Nanobody design against the terminase small subunit

The target was the terminase small subunit from unclassified Caudoviricetes.

Target sequence: MSIPNLAIRRIRANVTACYLQTQERFEDVINSDQSLKVKRSRLRTLYVQMLTTLSITINVPSLEDLHDMACDLADEIDKELTRVTDELLEEGK

Starting nanobody, numbered sequentially along the chain: EVQLVESGGGLVQTGDSLRLSCAASGSISIDYQVAWFRQAPGKQRELVARVLKRGVLLYADFAKVRFTISRDTAKQTVYLQMSSLRPEDTAVYYCAVYESGAWYWGQGTQVTVSS

Folding the sequences together gives this model.
Amino acid sequence: MSIPNLAIRRIRANVTACYLQTQERFEDVINSDQSLKVKRSRLRTLYVQMLTTLSITINVPSLEDLHDMACDLADEIDKELTRVTDELLEEGK
Amino acid sequence: EVQLVESGGGLVQTGDSLRLSCAASGSISIDYQVAWFRQAPGKQRELVARVLKRGVLLYADFAKVRFTISRDTAKQTVYLQMSSLRPEDTAVYYCAVYESGAWYWGQGTQVTVSS
Repeated sequence: MSIPNLAIRRIRANVTACYLQTQERFEDVINSDQSLKVKRSRLRTLYVQMLTTLSITINVPSLEDLHDMACDLADEIDKELTRVTDELLEEGK
Repeated sequence: EVQLVESGGGLVQTGDSLRLSCAASGSISIDYQVAWFRQAPGKQRELVARVLKRGVLLYADFAKVRFTISRDTAKQTVYLQMSSLRPEDTAVYYCAVYESGAWYWGQGTQVTVSS
């Protein structure tokens, strides 16, 4: 087993943990009774964190599945962020 | 049904520029992610550039400086502008759409860069 293969396994573990934590926190935001402003702030943070994960997984061997999953989660977070933002604009009318 | 047709490939010299186009039947919507991949003979397919549904751009390291992905929603077309081409850029370039955990691929267009 080469040193690069061990490093890839550690990267996969770290990326997986980040993904699962972000997914859990995203579900928490969706199900929370927090104000729309608090939800928007939390969603923005989660989105930035997921974009960081995406940048480190591009073309990494054996991480293609995680990269695709992270891209999909990023879009789900962005969709909800857009919904909350639009609702806040309607409230200001 | 989404059908993807790439065009713009060809034989060019080192240092040249080339613009690839990808026309999608059906609409390219904000619900789809769009990407360019490439595959050289005997090598694994690799991401060149990817556009998330709301326009965030991701580039492979080799592409960050020399390539630009863009989208024209009015024409339902995605582009890859390639500059400063090198022999190692020789590959079949594929347009692709990612939706619901699956990739949908075009037929590919050959780019050959001679020294």

All structures and effects on binding were computed, and none was measured experimentally.

1. Variant L52I, set against the target, gave a large predicted loss in affinity. In the starting design, L52 in the binder's CDR2 rested against C71 on a target helix, but the variant could not be placed reliably. Isoleucine is similarly hydrophobic and branches closer to the backbone, so the site may have been sensitive to shape.

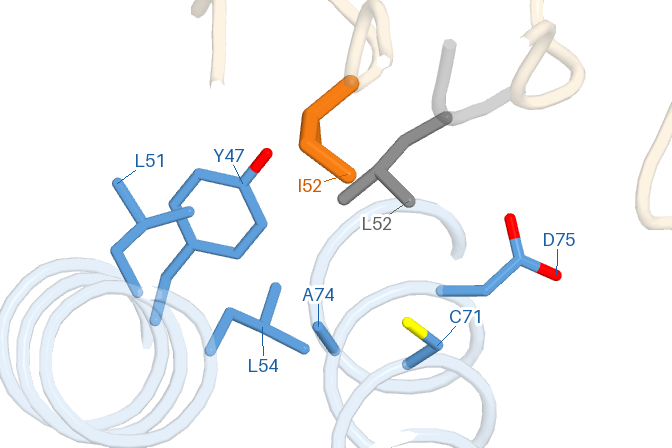
L52I, with the old side chain in gray, the new one in orange, and target residues including L51, C71 and A74 in blue. These views use one predicted model apiece and draw its polar contacts as dashes; the description keeps to bonds found in a majority of the models.

2. With W103N, the predicted result was a severe loss of binding. W103 in the binder's CDR3 had hydrogen-bonded to target D68, and no dependable complex emerged without it. Asparagine can also donate a hydrogen bond, but it probably lacked the reach or bulk of the indole ring.

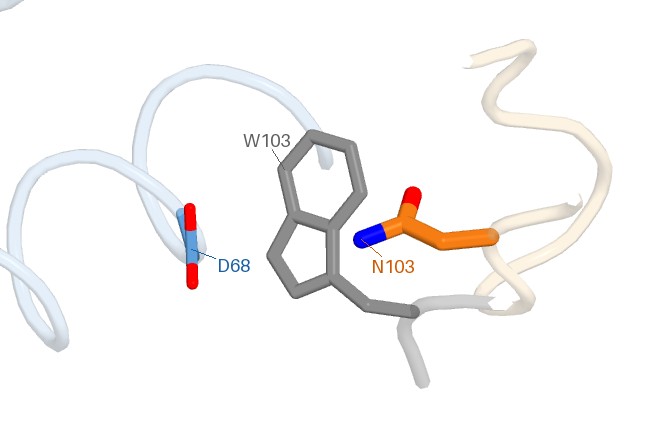
W103N beside target D68.

3. The L58I variant was predicted to bind more strongly than the running best, and the mutation was carried forward. The binder's CDR2 leucine had touched target L54; isoleucine kept that contact and also reached the target's own I58, in a loop. The altered branching seemed to fit this hydrophobic patch more fully.

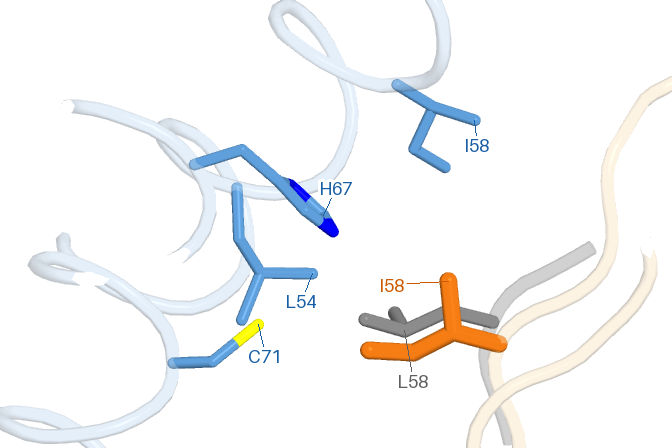
L58I with target L54, I58, H67 and C71.

4. Combining R54F and Y98E led to a steep drop in predicted affinity. Binder R54 in CDR2 had lain against target D78 and T82, hydrogen-bonding to the latter, while Y98 in CDR3 had leaned on target D68. The variant had no credible binding mode. Removing a positive charge and adding a negative one plausibly suited this acidic surface poorly, though neither mutation was isolated.

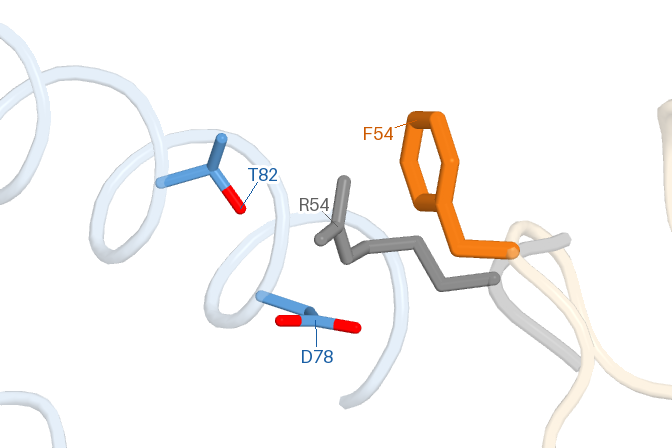
R54F near target D78 and T82, with the variant laid onto the earlier design's pose.

5. Under V56A, modeled affinity for the target went up, and the variant became the running best. This CDR2 position only grazed target Y47, whether it held valine or the smaller alanine. The contacts did not explain the gain.

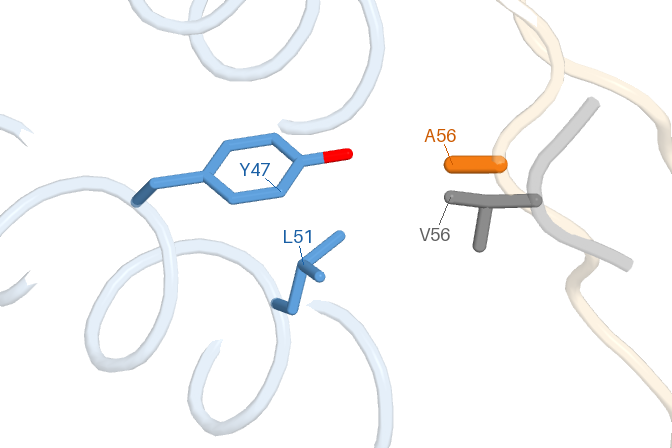
V56A with target Y47 and L51.

6. L52F with K53I was expected to weaken binding greatly. Binder L52 had contacted target C71, and its CDR2 neighbor K53 had rested on target D75 and hydrogen-bonded to it through the backbone. The variant's placement was uncertain. A phenyl ring might have crowded the space near C71, but this pair alone could not separate that from the loss of the lysine.

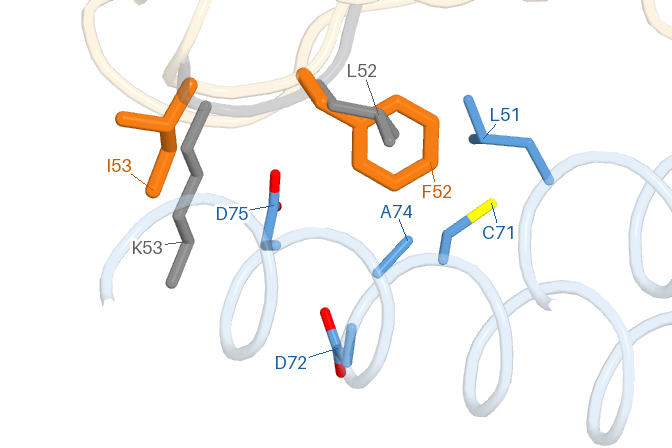
L52F and K53I superimposed on the earlier pose, near target C71, A74 and D75.

7. Variant Q33N with Y98R showed a large loss in computed affinity. Binder Q33 in CDR1 had hydrogen-bonded to target D72 and D75, whereas the shorter asparagine reached only D75. R98 retained the tyrosine's packing against target D68 and added salt bridges to D68 and D72. Elsewhere, packing was lost between binder K53 and target D75, and between binder R54 and target K79. The losses apparently outweighed the new charge pairing.

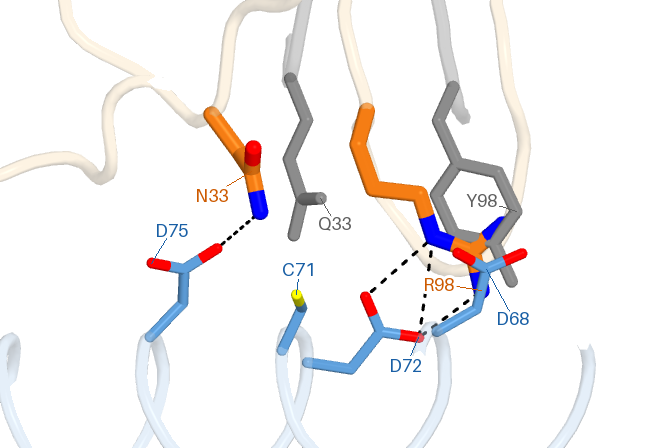
Q33N and Y98R with target D68, C71, D72 and D75.

8. When the binder took on L52M and A56R, the modeled result was much poorer binding. L52 had sat against target C71 and A56 had brushed target Y47; afterward, no trustworthy arrangement was found. Flexible methionine may have fitted less snugly than leucine, or arginine may have been too large for position 56.

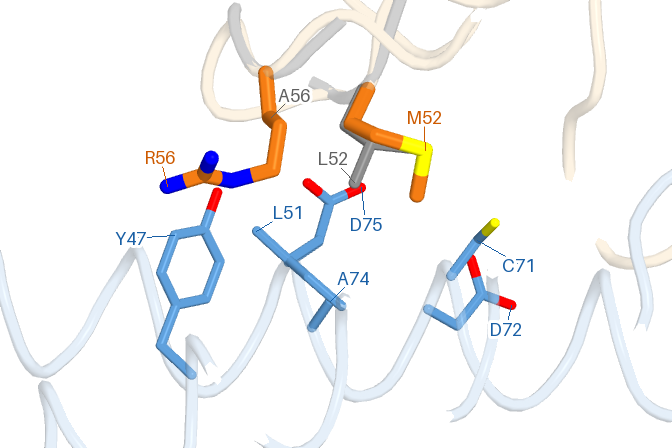
L52M and A56R overlaid on the earlier pose, near target Y47, L51 and C71.

9. The K53I variant was predicted to bind about as strongly as the running best and was not adopted. Isoleucine preserved both the packing against target D75 and the backbone hydrogen bond to it, which needs no particular side chain. The lysine's charge therefore seemed dispensable, pointing to L52F as the likelier cause of the loss in variant 6.

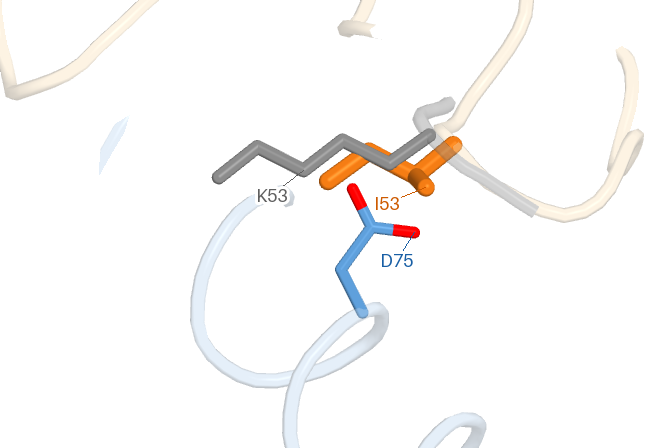
K53I beside target D75.

10. Pairing L52Y with R54Y produced a large predicted affinity loss. Binder L52 had met target C71, and R54 had stretched along target D78, K79 and T82. The variant could not be positioned with confidence. Tyrosine may have been too bulky at 52, and at 54 it removed a positive charge near D78; either could have contributed.

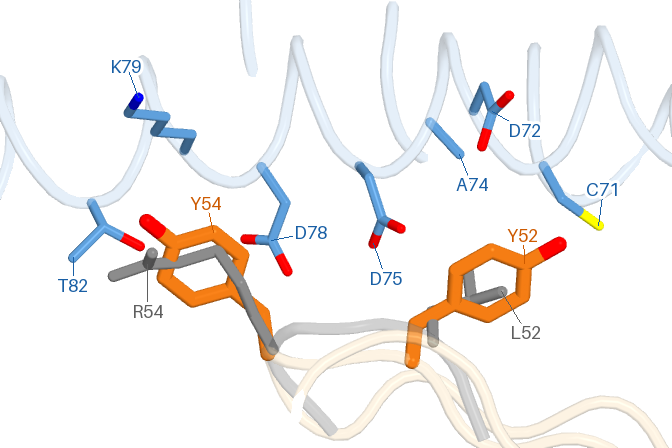
L52Y and R54Y laid onto the earlier pose, with target C71, D75, D78, K79 and T82.

11. Under K53Y and R54N, computed affinity fell sharply. Binder K53 had engaged target D75 and R54 had covered target D78, K79 and T82, but the variant gave no reliable complex. Since position 53 had tolerated isoleucine, the short, neutral asparagine at 54 was a reasonable suspect, although a tyrosine ring at 53 could also have interfered.

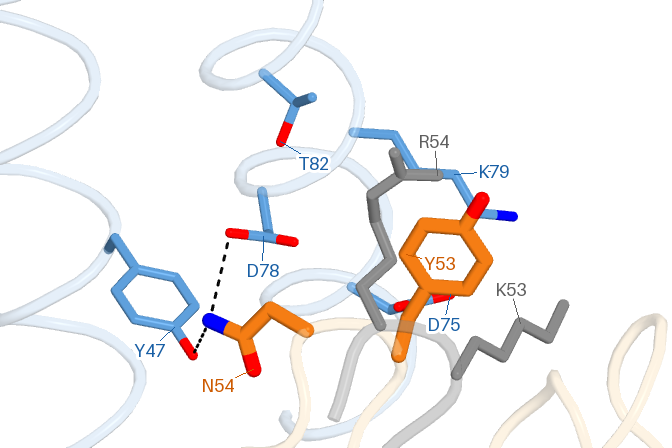
K53Y and R54N with target Y47, D75, D78, K79 and T82.

12. L52F together with Y98F was expected to weaken binding substantially. Binder L52 and Y98 had pressed against target C71 and D68, respectively, and the variant's orientation was unresolved. Y98F removed only a hydroxyl group, while L52F had already appeared in a much weaker variant. A poor fit at 52 was the simpler inference, though Y98F was not tested alone.

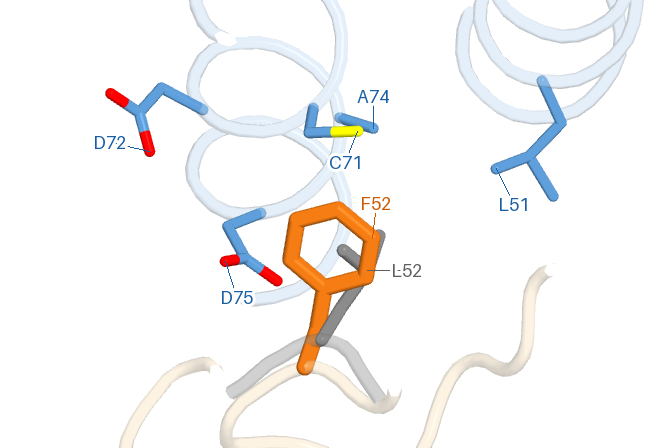
L52F superimposed on the earlier pose, among target L51, C71, D72, A74 and D75.

13. Variant Y59W with Y98R gave a gain in predicted affinity, and both mutations entered the running best. Binder position 59 in CDR2 only skimmed target I58, before and after. R98 still lay against target D68 and formed salt bridges with D68 and D72, while binder Q33 gained packing against target D75. Charge pairing was the most visible explanation, but a contribution from W59 could not be excluded. The same bridges had formed in variant 7, suggesting that Q33N was the liability there.

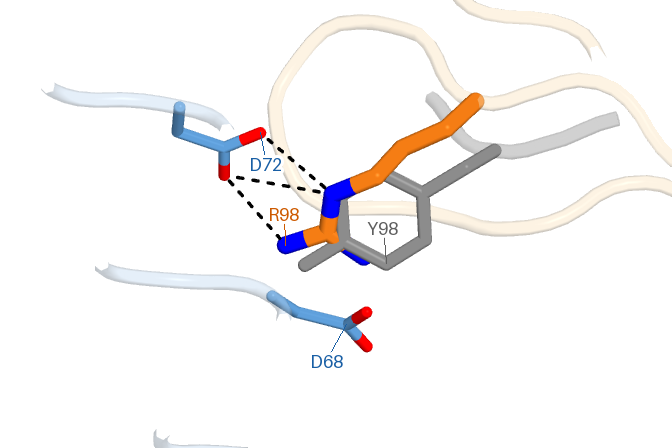
Y98R with target D68 and D72.

14. With R54D, the computed result was a major loss of binding. The binder's arginine had run alongside target D78 and K79, and the aspartate variant found no convincing placement. This single mutation showed that position 54 mattered in the model, probably because a short, negative side chain gave up packing and faced repulsion from D78.

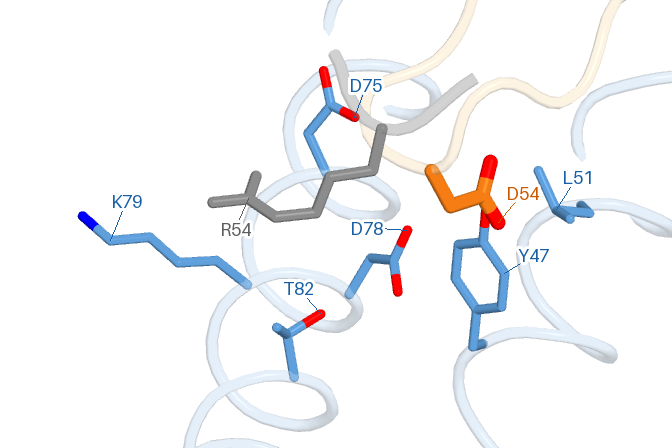
R54D overlaid on the earlier pose, near target D75, D78, K79 and T82.

15. The variant carrying L52R and R54G was predicted to bind far more weakly than the running best. Binder L52 had touched target C71, and R54 had touched target D78 and K79; the new complex was too uncertain to interpret. Burying a charge at 52 and removing the side chain at 54 were both plausible costs, as each position had already proved sensitive on its own.

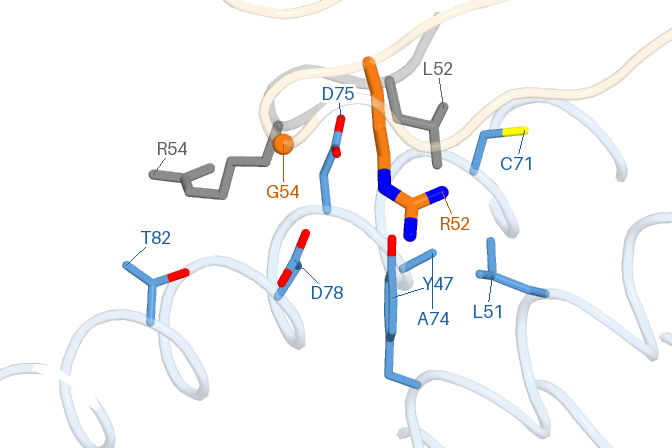
L52R and R54G laid onto the earlier pose, with target L51, C71, D78 and T82.

16. Combining R50S and A56R brought a large decline in modeled affinity. Binder R50 in CDR2 had contacted target D68 and C71 and formed a salt bridge with D68, whereas A56 had scarcely reached target Y47. No dependable binding mode remained. Serine could not supply that salt bridge, but A56R had also been part of variant 8, so the cause stayed ambiguous.

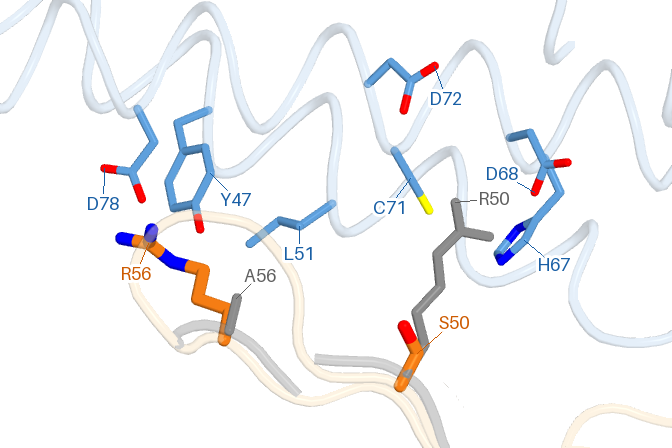
R50S and A56R superimposed on the earlier pose, near target Y47, D68 and C71.

17. Under Q33K, predicted affinity went down steeply. Binder Q33 had hydrogen-bonded to target D72 and D75 and nestled against D75, and the lysine variant could not be placed reliably. A positive charge might seem suited to these aspartates, but the site appeared to depend on the reach and hydrogen-bonding geometry of glutamine's amide.

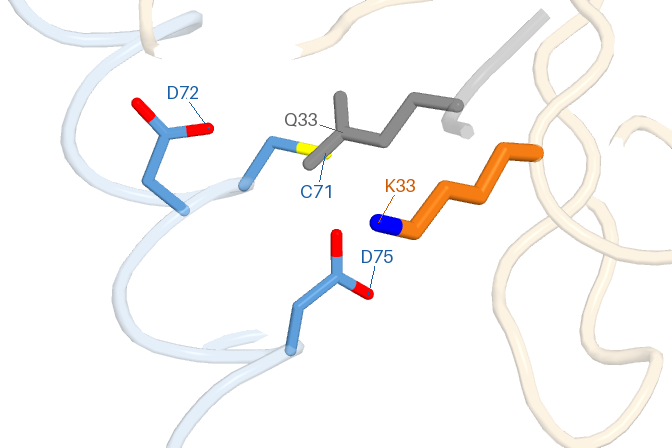
Q33K with target C71, D72 and D75.

The best design overall was variant 13, which carried V56A, L58I, Y59W and Y98R. It was predicted to bind far better than the starting nanobody, and its interface was modeled with confidence.

Final sequence: EVQLVESGGGLVQTGDSLRLSCAASGSISIDYQVAWFRQAPGKQRELVARVLKRGALIWADFAKVRFTISRDTAKQTVYLQMSSLRPEDTAVYYCAVRESGAWYWGQGTQVTVSS

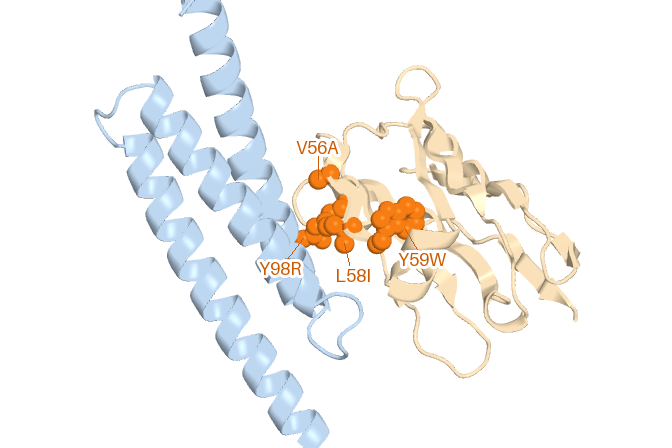
The whole final complex, with the target in pale blue, the binder in pale orange, and side chains that differ from the start as orange spheres.

The predictions favored a binder that met the target's acidic helical face, from D68 to D78, with well-placed arginines and hydrogen-bond donors. Binder R50 paired with target D68, R98 paired with D68 and D72, and R54 lay along D78 and K79. Binder W103 hydrogen-bonded to target D68, and Q33 to D72 and D75. Backbone hydrogen bonds joined the binder's framework L47 to target N59 and binder position 53 to target D75, with lysine or isoleucine serving about equally at 53.

At the hydrophobic contacts, the predictions favored leucine at binder position 52 against target C71, isoleucine at 58 against target L54 and I58, and a small alanine at 56. Tryptophan at 59 was compatible, though its own contribution was unknown. They argued against replacing binder L52, even with its isomer, and against aspartate at 54, lysine at 33 or asparagine at 103. Other replacements of R54, along with asparagine at 33, serine at 50, arginine at 56 and glutamate at 98, also looked worth avoiding, on the weaker evidence of paired mutations.